The starting design is a nanobody (VHH) directed against a PqqD family protein from an unclassified Sphingomonas. Residues are numbered sequentially along each chain, without an antibody numbering scheme.

Target sequence: MTITDDMMISQTGNALSTEIDGEAVLIGLETGRYFGLDSIGTEIWRRIEQPCRLDRLCTDLAEAFEGDPAMITAETRAFLALLVERDLARAA

Starting nanobody sequence: QVQLQESGGGLVQAGGSLRLSCAASGTDDRIERMGWYRQAPGKEREFVATISRDGSTRYADSVKGRFTISRDNAKNTVYLQMNSLKPEDTAVYYCAVRVTTDNTPFLWEIYWGQGTQVTVSS

Predicted complex (target, then binder):
């Protein structure tokens, strides 16, 4: 599924999450698989606890983090697509 | 899938030493980081030590100077040399590895071993 700028992104609730040393660890409830997020991934994960438009999320992240805004946006989209693929996030 | 086999646990007197090993197999996957965590009865799993592919290490304050982590990249094996062991080091020690997933910035898959018991008697 292609994620578009006007879609709302949110956590599915299909994972338990905790933070170890400032980085999130996710456990998929159906699969039992563990995922670790780096500091940027953890921040994105926190920001999608409630539904958020993709374009606004990317704009906010580009303002919050140092780096190339185009690269931040591209990497954020790829990360979110994977979360949706793994049923950790939804796009609607 | 990636499989982890820990070894080297056991019973040792305070002041003694143990060396843990963890071999990763099933691996067309690239292992970015290997580490050790531990869990004492009734407590949450806590960080012990980690080592990246380039050899950079990090240790929990409680084990600095007593524990040394190392890895053999050719064998996908991580080691934990534990010296000057104390009763409070008693726990199940878990090997963990972070495996890169294709085209997935900010996220790794984590595989855990089954754990090896370390018991330090006073």
């Amino acid at each position: 599924m292609t994620i578009t700028d006007d879609m709302m992104i949110s956590q599915t609730g299909n994972a338990l999450s905790t933070e170890i040393d400032g980085e999130a660890v996710l456990i998929g409830l159906e699969t039992g698989r563990y995922f670790g997020l780096d500091s940027i991934g953890t921040e994105i994960w926190r920001r999608i606890e409630q539904p958020c438009r993709l374009d606004r999320l990317c704009t906010d992240l580009a303002e919050a983090f140092e780096g190339d805004p185009a690269m931040i946006t591209a990497e954020t989209r790829a990360f979110l697509a994977l979360l949706v693929e793994r049923d950790l996030a939804r796009a609607a | 899938q990636v499989q982890l086999q820990e070894s080297g646990g056991g019973l040792v007197q305070a002041g003694g030493s143990l060396r843990l090993s963890c071999a990763a197999s099933g691996t067309d996957d690239r292992i970015e980081r290997m580490g050790w965590y531990r869990q004492a009865p009734g407590k949450e799993r806590e960080f012990v030590a980690t080592i990246s592919r380039d050899g950079s290490t990090r240790y929990a304050d409680s084990v600095k100077g007593r524990f040394t982590i190392s890895r053999d990249n050719a064998k996908n094996t991580v080691y934990l040399q534990m010296n000057s062991l104390k009763p409070e080091d008693t726990a199940v020690y878990y090997c963990a590895v972070r495996v890169t997933t294709d085209n997935t910035p900010f996220l790794w898959e984590i595989y855990w071993g089954q754990g090896t018991q370390v018991t330090v008697s006073s």

The binder sits on the target mainly through CDR3. Its Phe106, Trp108 and Ile110 form backbone hydrogen bonds with the target's Asp38, Gly36 and Tyr34, running along a strand and into the adjoining loop. Binder residues Thr104 to Leu107 rest against a helical surface that includes the target's Glu75, Phe79 and Leu82. Salt bridges join the binder's Arg58, Arg98 and Glu109 to the target's Asp21, Glu23 and Arg33, respectively. All structures and outcomes here come from computational prediction, and real binding may differ.

## Trial 1: F106L, W108S and I110A

Model output for F106L, W108S and I110A together indicates impaired binding relative to the starting design, the current lead. No reliable pose emerges. All three substitutions shrink CDR3 side chains that cover the target from Tyr34 to Phe79, so lost packing is a likely cause, though their effects cannot be separated.

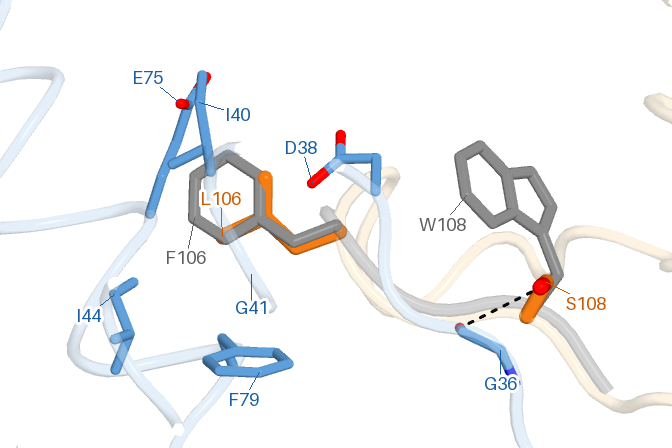
F106L and W108S near the target's Gly36, Asp38 and Phe79, with old side chains gray, new ones orange and target residues blue. Here and below, any dashes link polar atoms that lie close in one sampled model; the description keeps to bonds found in a majority of the models.

## Trial 2: L107F

Predicted affinity for the L107F variant stays about the same. The ring keeps leucine's contacts with the target's Phe35, Leu37 and Phe79, exchanging Leu82 for Leu83 and Leu88. Elsewhere, the binder's Arg58 loses its salt bridge and Ile110 leaves the target's Gly36. This hydrophobic site seems to accept a larger group without net gain, and Leu107 stays.

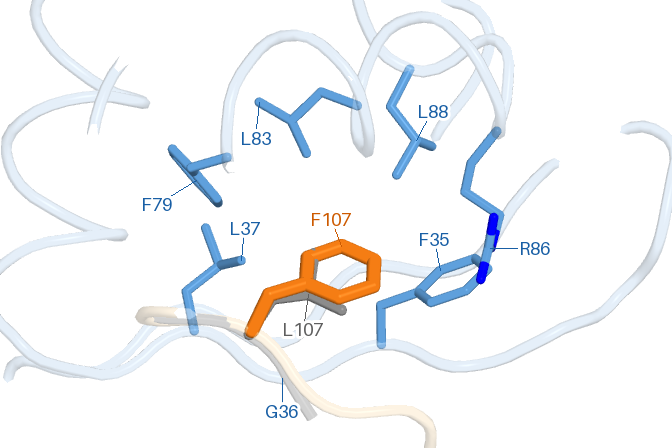
L107F among the target's Phe35, Leu37, Phe79 and Leu83.

## Trial 3: I110L

I110L, compared with the current lead, produces looser predicted binding. Ile110 packs against the target's Val25, Tyr34, Phe35 and Gly36, whereas the leucine variant cannot be placed with confidence. Since the two residues are isomers, shape may matter: isoleucine branches at the beta carbon, which suits an extended strand.

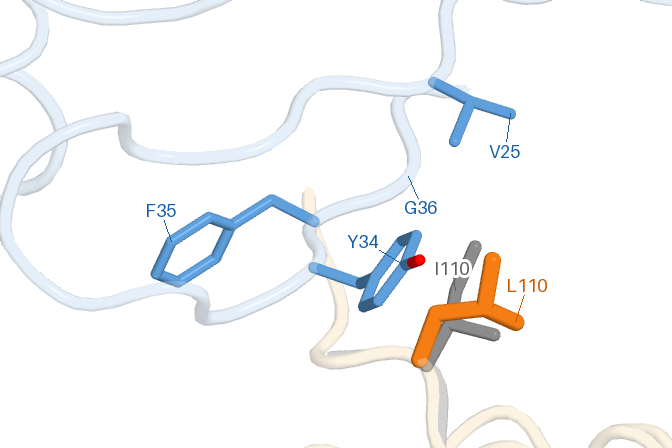
I110L beside the target's Val25, Tyr34 and Phe35.

## Trial 4: I110Q

The I110Q variant is expected to bind the target worse. Its pose is also uncertain. Glutamine lacks isoleucine's branching and would bring a polar amide to the largely nonpolar patch around the target's Val25, and either difference could be responsible.

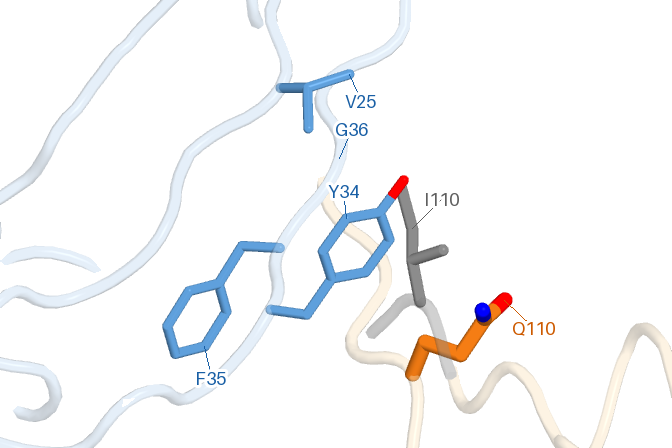
I110Q near the target's Val25, Tyr34 and Gly36.

## Trial 5: R58K, W108Q and I110T

The modelled interaction suffers when R58K, W108Q and I110T are combined. No dependable pose results. Lysine in CDR2 preserves the charge that pairs with the target's Asp21, but glutamine removes the ring lying over Gly36 to Asp38. Threonine keeps beta branching while offering less nonpolar surface than isoleucine. No single substitution can be blamed.

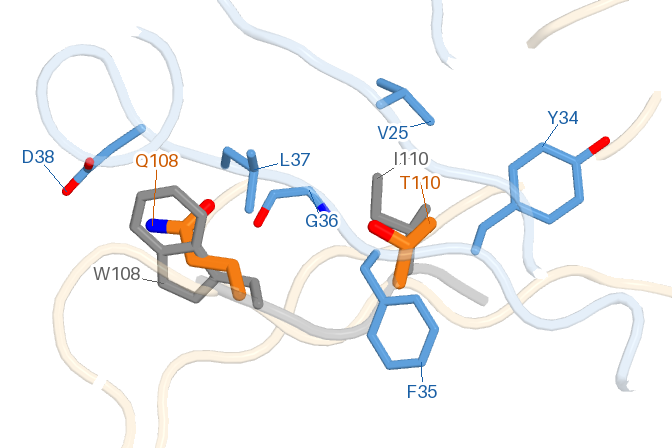
I110T and W108Q along the target's Tyr34 to Asp38.

## Trial 6: R98N, L107T and I110D

For R98N, L107T and I110D, the model reports impaired binding. The complex has no settled arrangement. Asparagine cannot reproduce the salt bridge to the target's Glu23, while threonine and aspartate put polar groups on the hydrophobic patches around its Phe79 and Val25. Any of these could contribute.

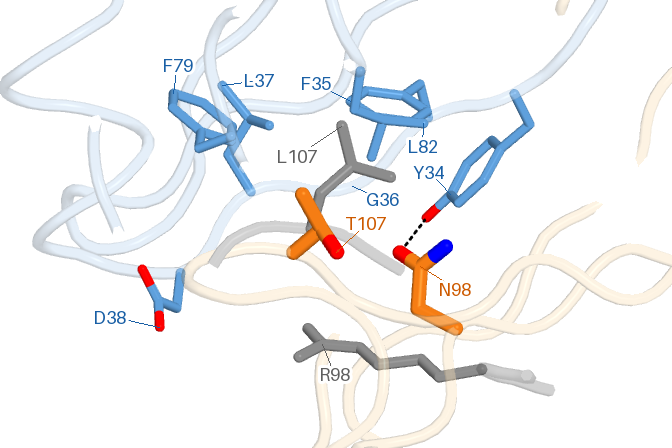
L107T and R98N with the target's Phe35, Leu37 and Phe79.

## Trial 7: L107E

Predicted affinity goes down with L107E. Leucine lies among the target's Phe35, Leu37, Phe79 and Leu82, and glutamate yields no trustworthy pose. Burying a carboxylate there would strip away its water, which plausibly explains why glutamate fails where phenylalanine is tolerated.

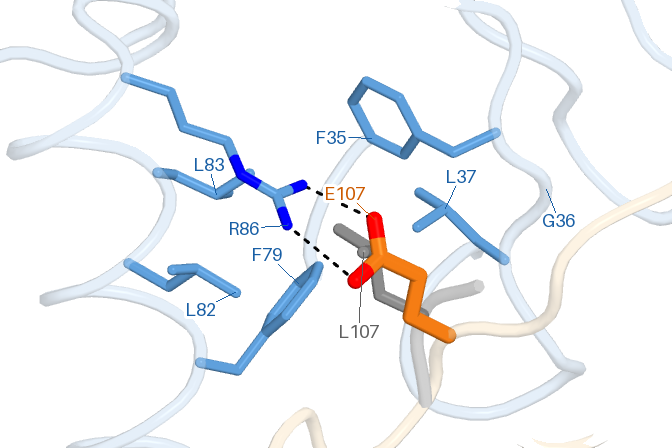
L107E facing the target's Phe35, Leu37, Phe79 and Leu82.

## Trial 8: F106D, L107H and W108K

Together, F106D, L107H and W108K give looser computed binding than the current lead. The binder's position becomes uncertain. Consecutive hydrophobic residues turn polar or charged, and Asp106 would lie near the target's acidic Asp38 and Glu75. The combined change probably undermines the center of the interface.

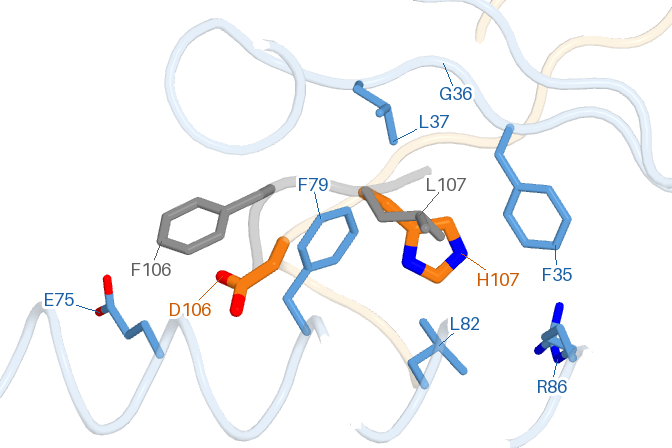
F106D and L107H near the target's Leu37, Glu75 and Phe79.

## Trial 9: F106Y

The F106Y variant is predicted to bind about as well as the current lead. Tyrosine retains the backbone bond to the target's Asp38 and the packing on Asp38, Ile40, Gly41, Ile44, Glu75 and Phe79, and adds a hydrogen bond to Glu75. That bond may only repay the cost of taking the hydroxyl out of water. The starting design remains the lead.

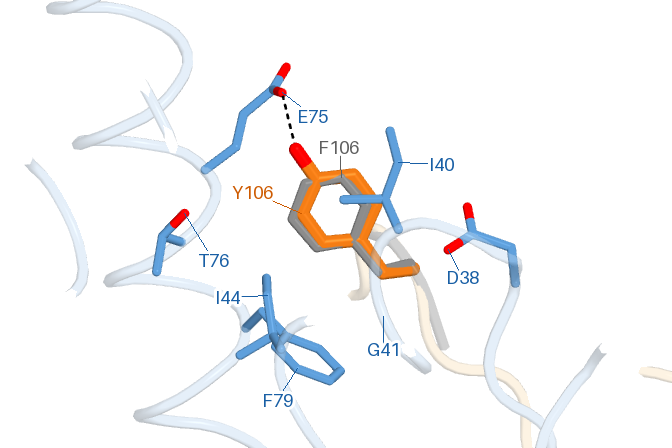
F106Y among the target's Asp38, Ile40, Glu75 and Phe79.

## Trial 10: T101V

The modelled interaction benefits greatly from T101V. In CDR3, Thr101 makes no persistent contact, whereas valine packs against the target's Leu82. Replacing a hydroxyl with a methyl group preserves the shape and probably lets the loop cover more of this hydrophobic helix face. The variant becomes the current lead.

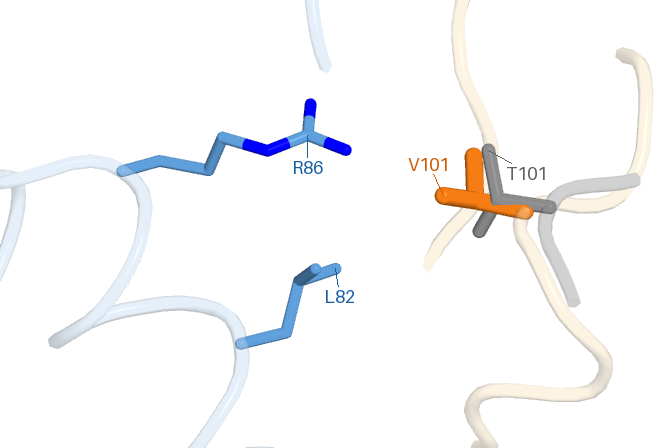
T101V beside the target's Leu82 and Arg86.

## Trial 11: F106H

Model output for F106H shows impaired binding against the Val101 lead. Histidine adds a hydrogen bond to the target's Asp38 but no longer packs on Gly41, Ile44 or Glu75. The binder's Arg58 and Arg98 lose their salt bridges, and Pro105 leaves the target's Glu75. In this background, the losses seem to outweigh the new bond and added packing on the target's Leu82 and Leu83.

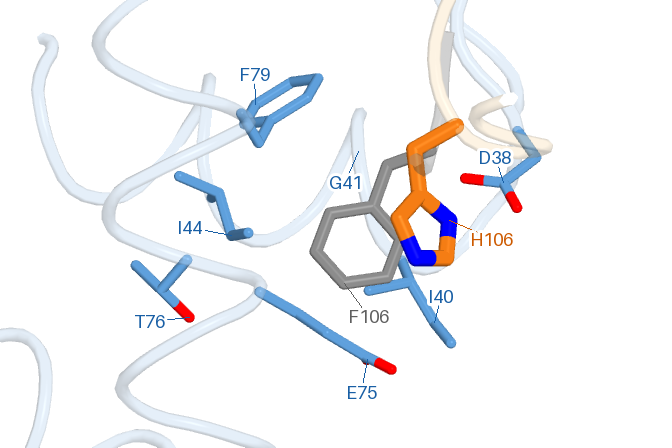
F106H near the target's Asp38, Ile40 and Phe79.

## Trial 12: T104S

Predicted affinity falls sharply for T104S. Threonine packs on the target's Leu82, while serine, lacking the methyl group, only grazes Phe79 and Leu82. The binder's Pro105 loses the target's Ala78, and its Asp102 meets Leu82 but approaches the like-charged Glu85. The methyl group may therefore help seat the loop.

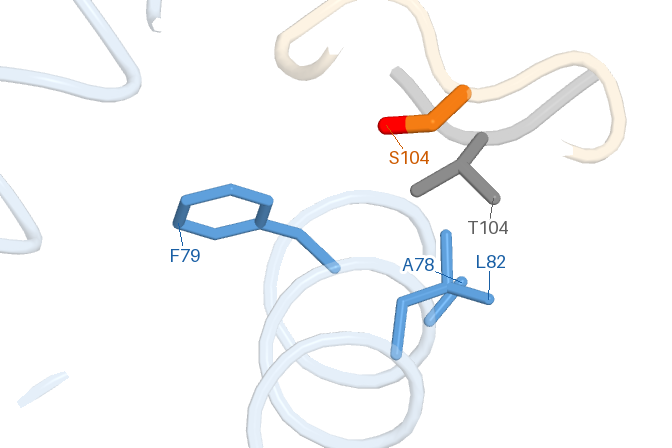
T104S beside the target's Ala78, Phe79 and Leu82.

## Trial 13: P105K

P105K produces much looser predicted binding than the current lead. Lysine forms a salt bridge with the target's Glu75 but gives up proline's contact with Ala78, and the binder's Leu107 loses the target's Leu82. Proline's rigid ring probably shapes the loop in a way that the new charge pair cannot replace.

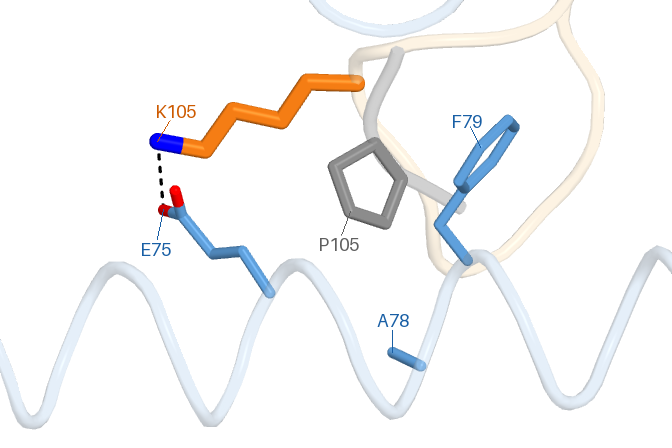
P105K next to the target's Glu75 and Ala78.

## Trial 14: E109D

The E109D variant is computed to bind the target worse. The shorter acid pairs with the target's Arg86 as well as its Arg33, but stops packing on Phe35. The binder's Leu107 also loses Phe35, and Pro105 loses Ala78. Here the added salt bridge apparently does not make up for the packing.

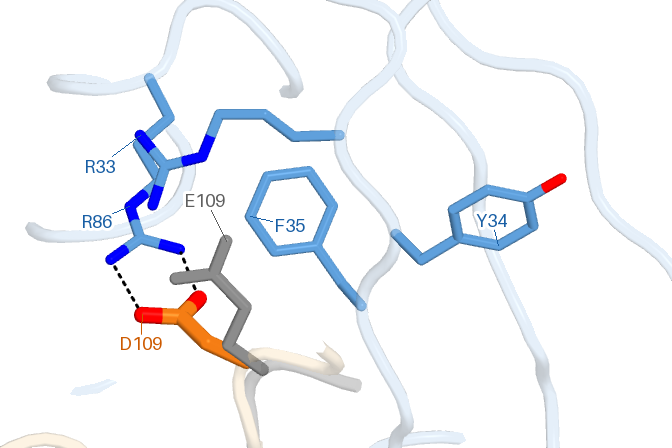
E109D with the target's Arg33, Phe35 and Arg86.

## Trial 15: T104N, F106V and I110E

With T104N, F106V and I110E, the predicted interaction suffers badly. No credible pose is found. Asparagine removes the methyl group near the target's Leu82, valine removes the ring against Ile40 and Phe79, and glutamate brings charge toward Val25. Their individual shares remain unknown.

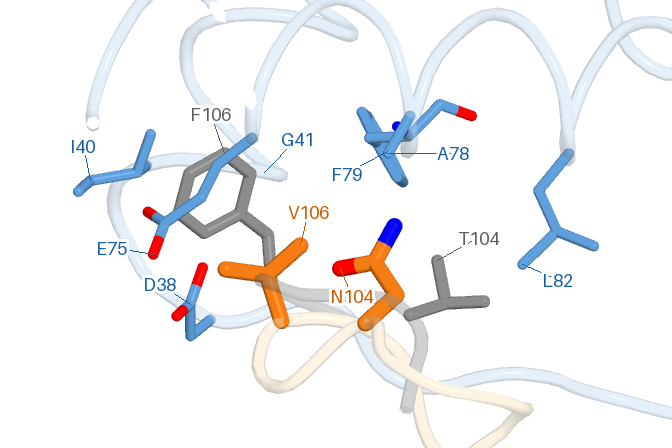
F106V and T104N near the target's Ile40, Phe79 and Leu82.

## Trial 16: R58I, P105M and L107Y

Model output for R58I, P105M and L107Y points to severely impaired binding. The pose is again unresolved. The set removes the charge facing the target's Asp21, frees the backbone at the binder's proline, and introduces a hydroxyl near the target's Leu37 and Phe79. The proline change echoes P105K, but is not isolated here.

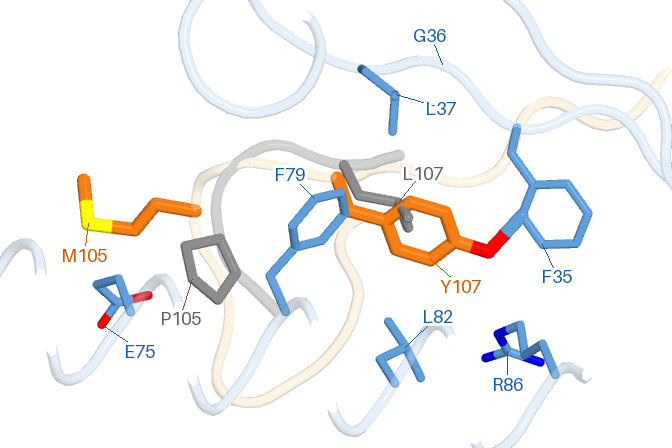
L107Y and P105M near the target's Leu37, Glu75 and Phe79.

## Trial 17: L107E

Predicted affinity drops steeply when L107E is made on the Val101 lead. As before, leucine's packing gives way to an unreliable pose. Valine at binder position 101 evidently does not offset a charge in the hydrophobic site around the target's Phe35 and Phe79.

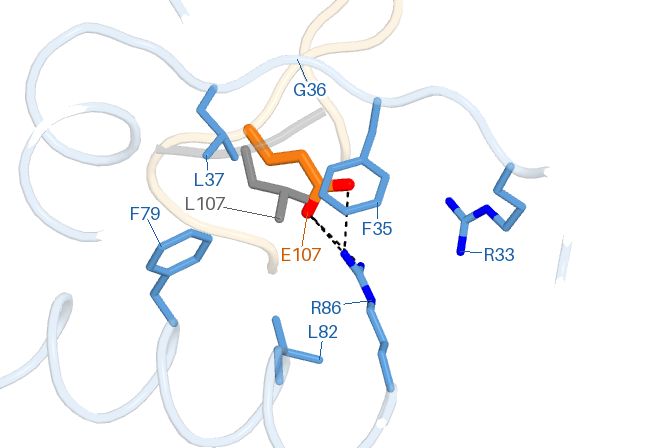
L107E among the target's Phe35, Leu37, Phe79 and Leu82.

## Trial 18: R98Y

R98Y produces far tighter predicted binding than the current lead. Tyrosine gives up the salt bridge to the target's Glu23 and makes no lasting contact itself, but the binder's Arg33, in CDR1, takes over that pairing. Removing a competing positive charge or steadying CDR3 might help, although the contacts alone do not explain so large a gain. R98Y is carried forward with T101V.

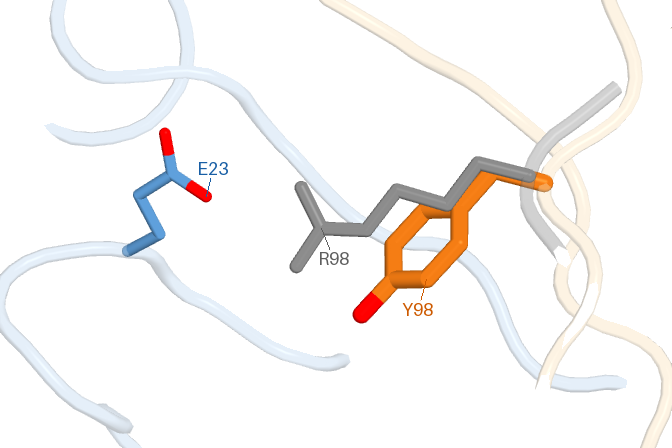
R98Y and the target's Glu23.

## Trial 19: R58V, F106H and E109D

The variant combining R58V, F106H and E109D is expected to bind better, and becomes the lead. Val58 packs on the target's Asp21 in place of the salt bridge. His106 adds a hydrogen bond to Asp38 and keeps Gly41, though it loses Ile44 and Glu75. Asp109 pairs with the target's Arg33 and Arg86 while now retaining Phe35.

Elsewhere, the binder's Tyr98, Val101 and Thr104 gain packing on the target's Gly36, Arg86 and Ala78, while its Tyr37, Pro105 and Leu107 lose Ile20, Ala78 and Phe35, respectively. F106H and E109D each fare worse alone on the earlier lead, so their effects may depend on context, and none of the three can be credited separately.

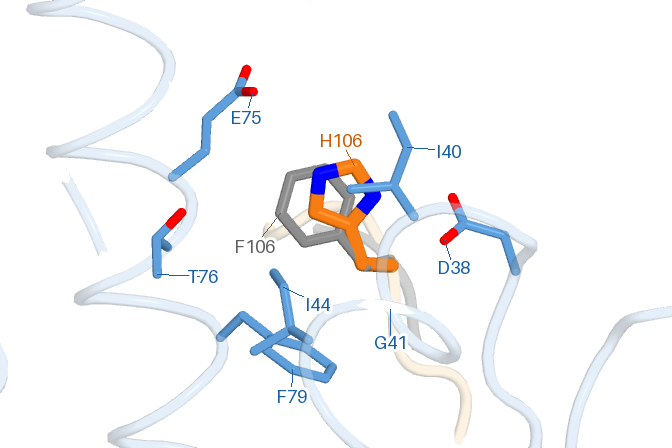
F106H with the target's Asp38, Ile40, Gly41 and Phe79.

## The final design and the target's preferences

The best design overall carries R58V, R98Y, T101V, F106H and E109D. It is predicted to bind far better than the starting design, with a confidently modelled interface.

Final nanobody sequence: QVQLQESGGGLVQAGGSLRLSCAASGTDDRIERMGWYRQAPGKEREFVATISRDGSTVYADSVKGRFTISRDNAKNTVYLQMNSLKPEDTAVYYCAVYVTVDNTPHLWDIYWGQGTQVTVSS

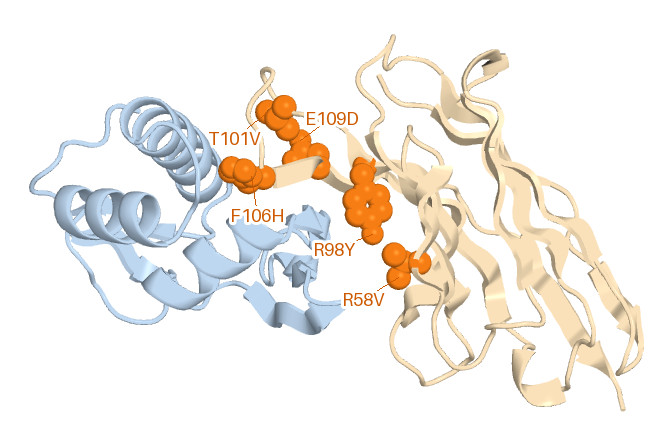
The whole final complex, with the target pale blue, the binder pale orange and side chains that differ from the start as orange spheres.

The predictions favor a CDR3 that bonds through its backbone to the target's Tyr34, Gly36 and Asp38 while covering the helix around Phe79 and Leu82. On the helix side, they favor valine at binder position 101, threonine at 104, proline at 105 and a nonpolar leucine or phenylalanine at 107. Position 106 suits an aromatic ring, with histidine favored only in the final combination. Along the strand, isoleucine is preferred at 110, and tryptophan remains at 108, although it is never varied alone.

At the edges, the predictions favor tyrosine over arginine at binder position 98, with the binder's Arg33 meeting the target's Glu23. An acid at 109 faces the target's Arg33 throughout, and position 58 can do without a charge in the final design. The changes to avoid are a charge at 107, leucine or glutamine at 110, serine at 104, lysine at 105, and any that gain a polar contact at the expense of hydrophobic packing.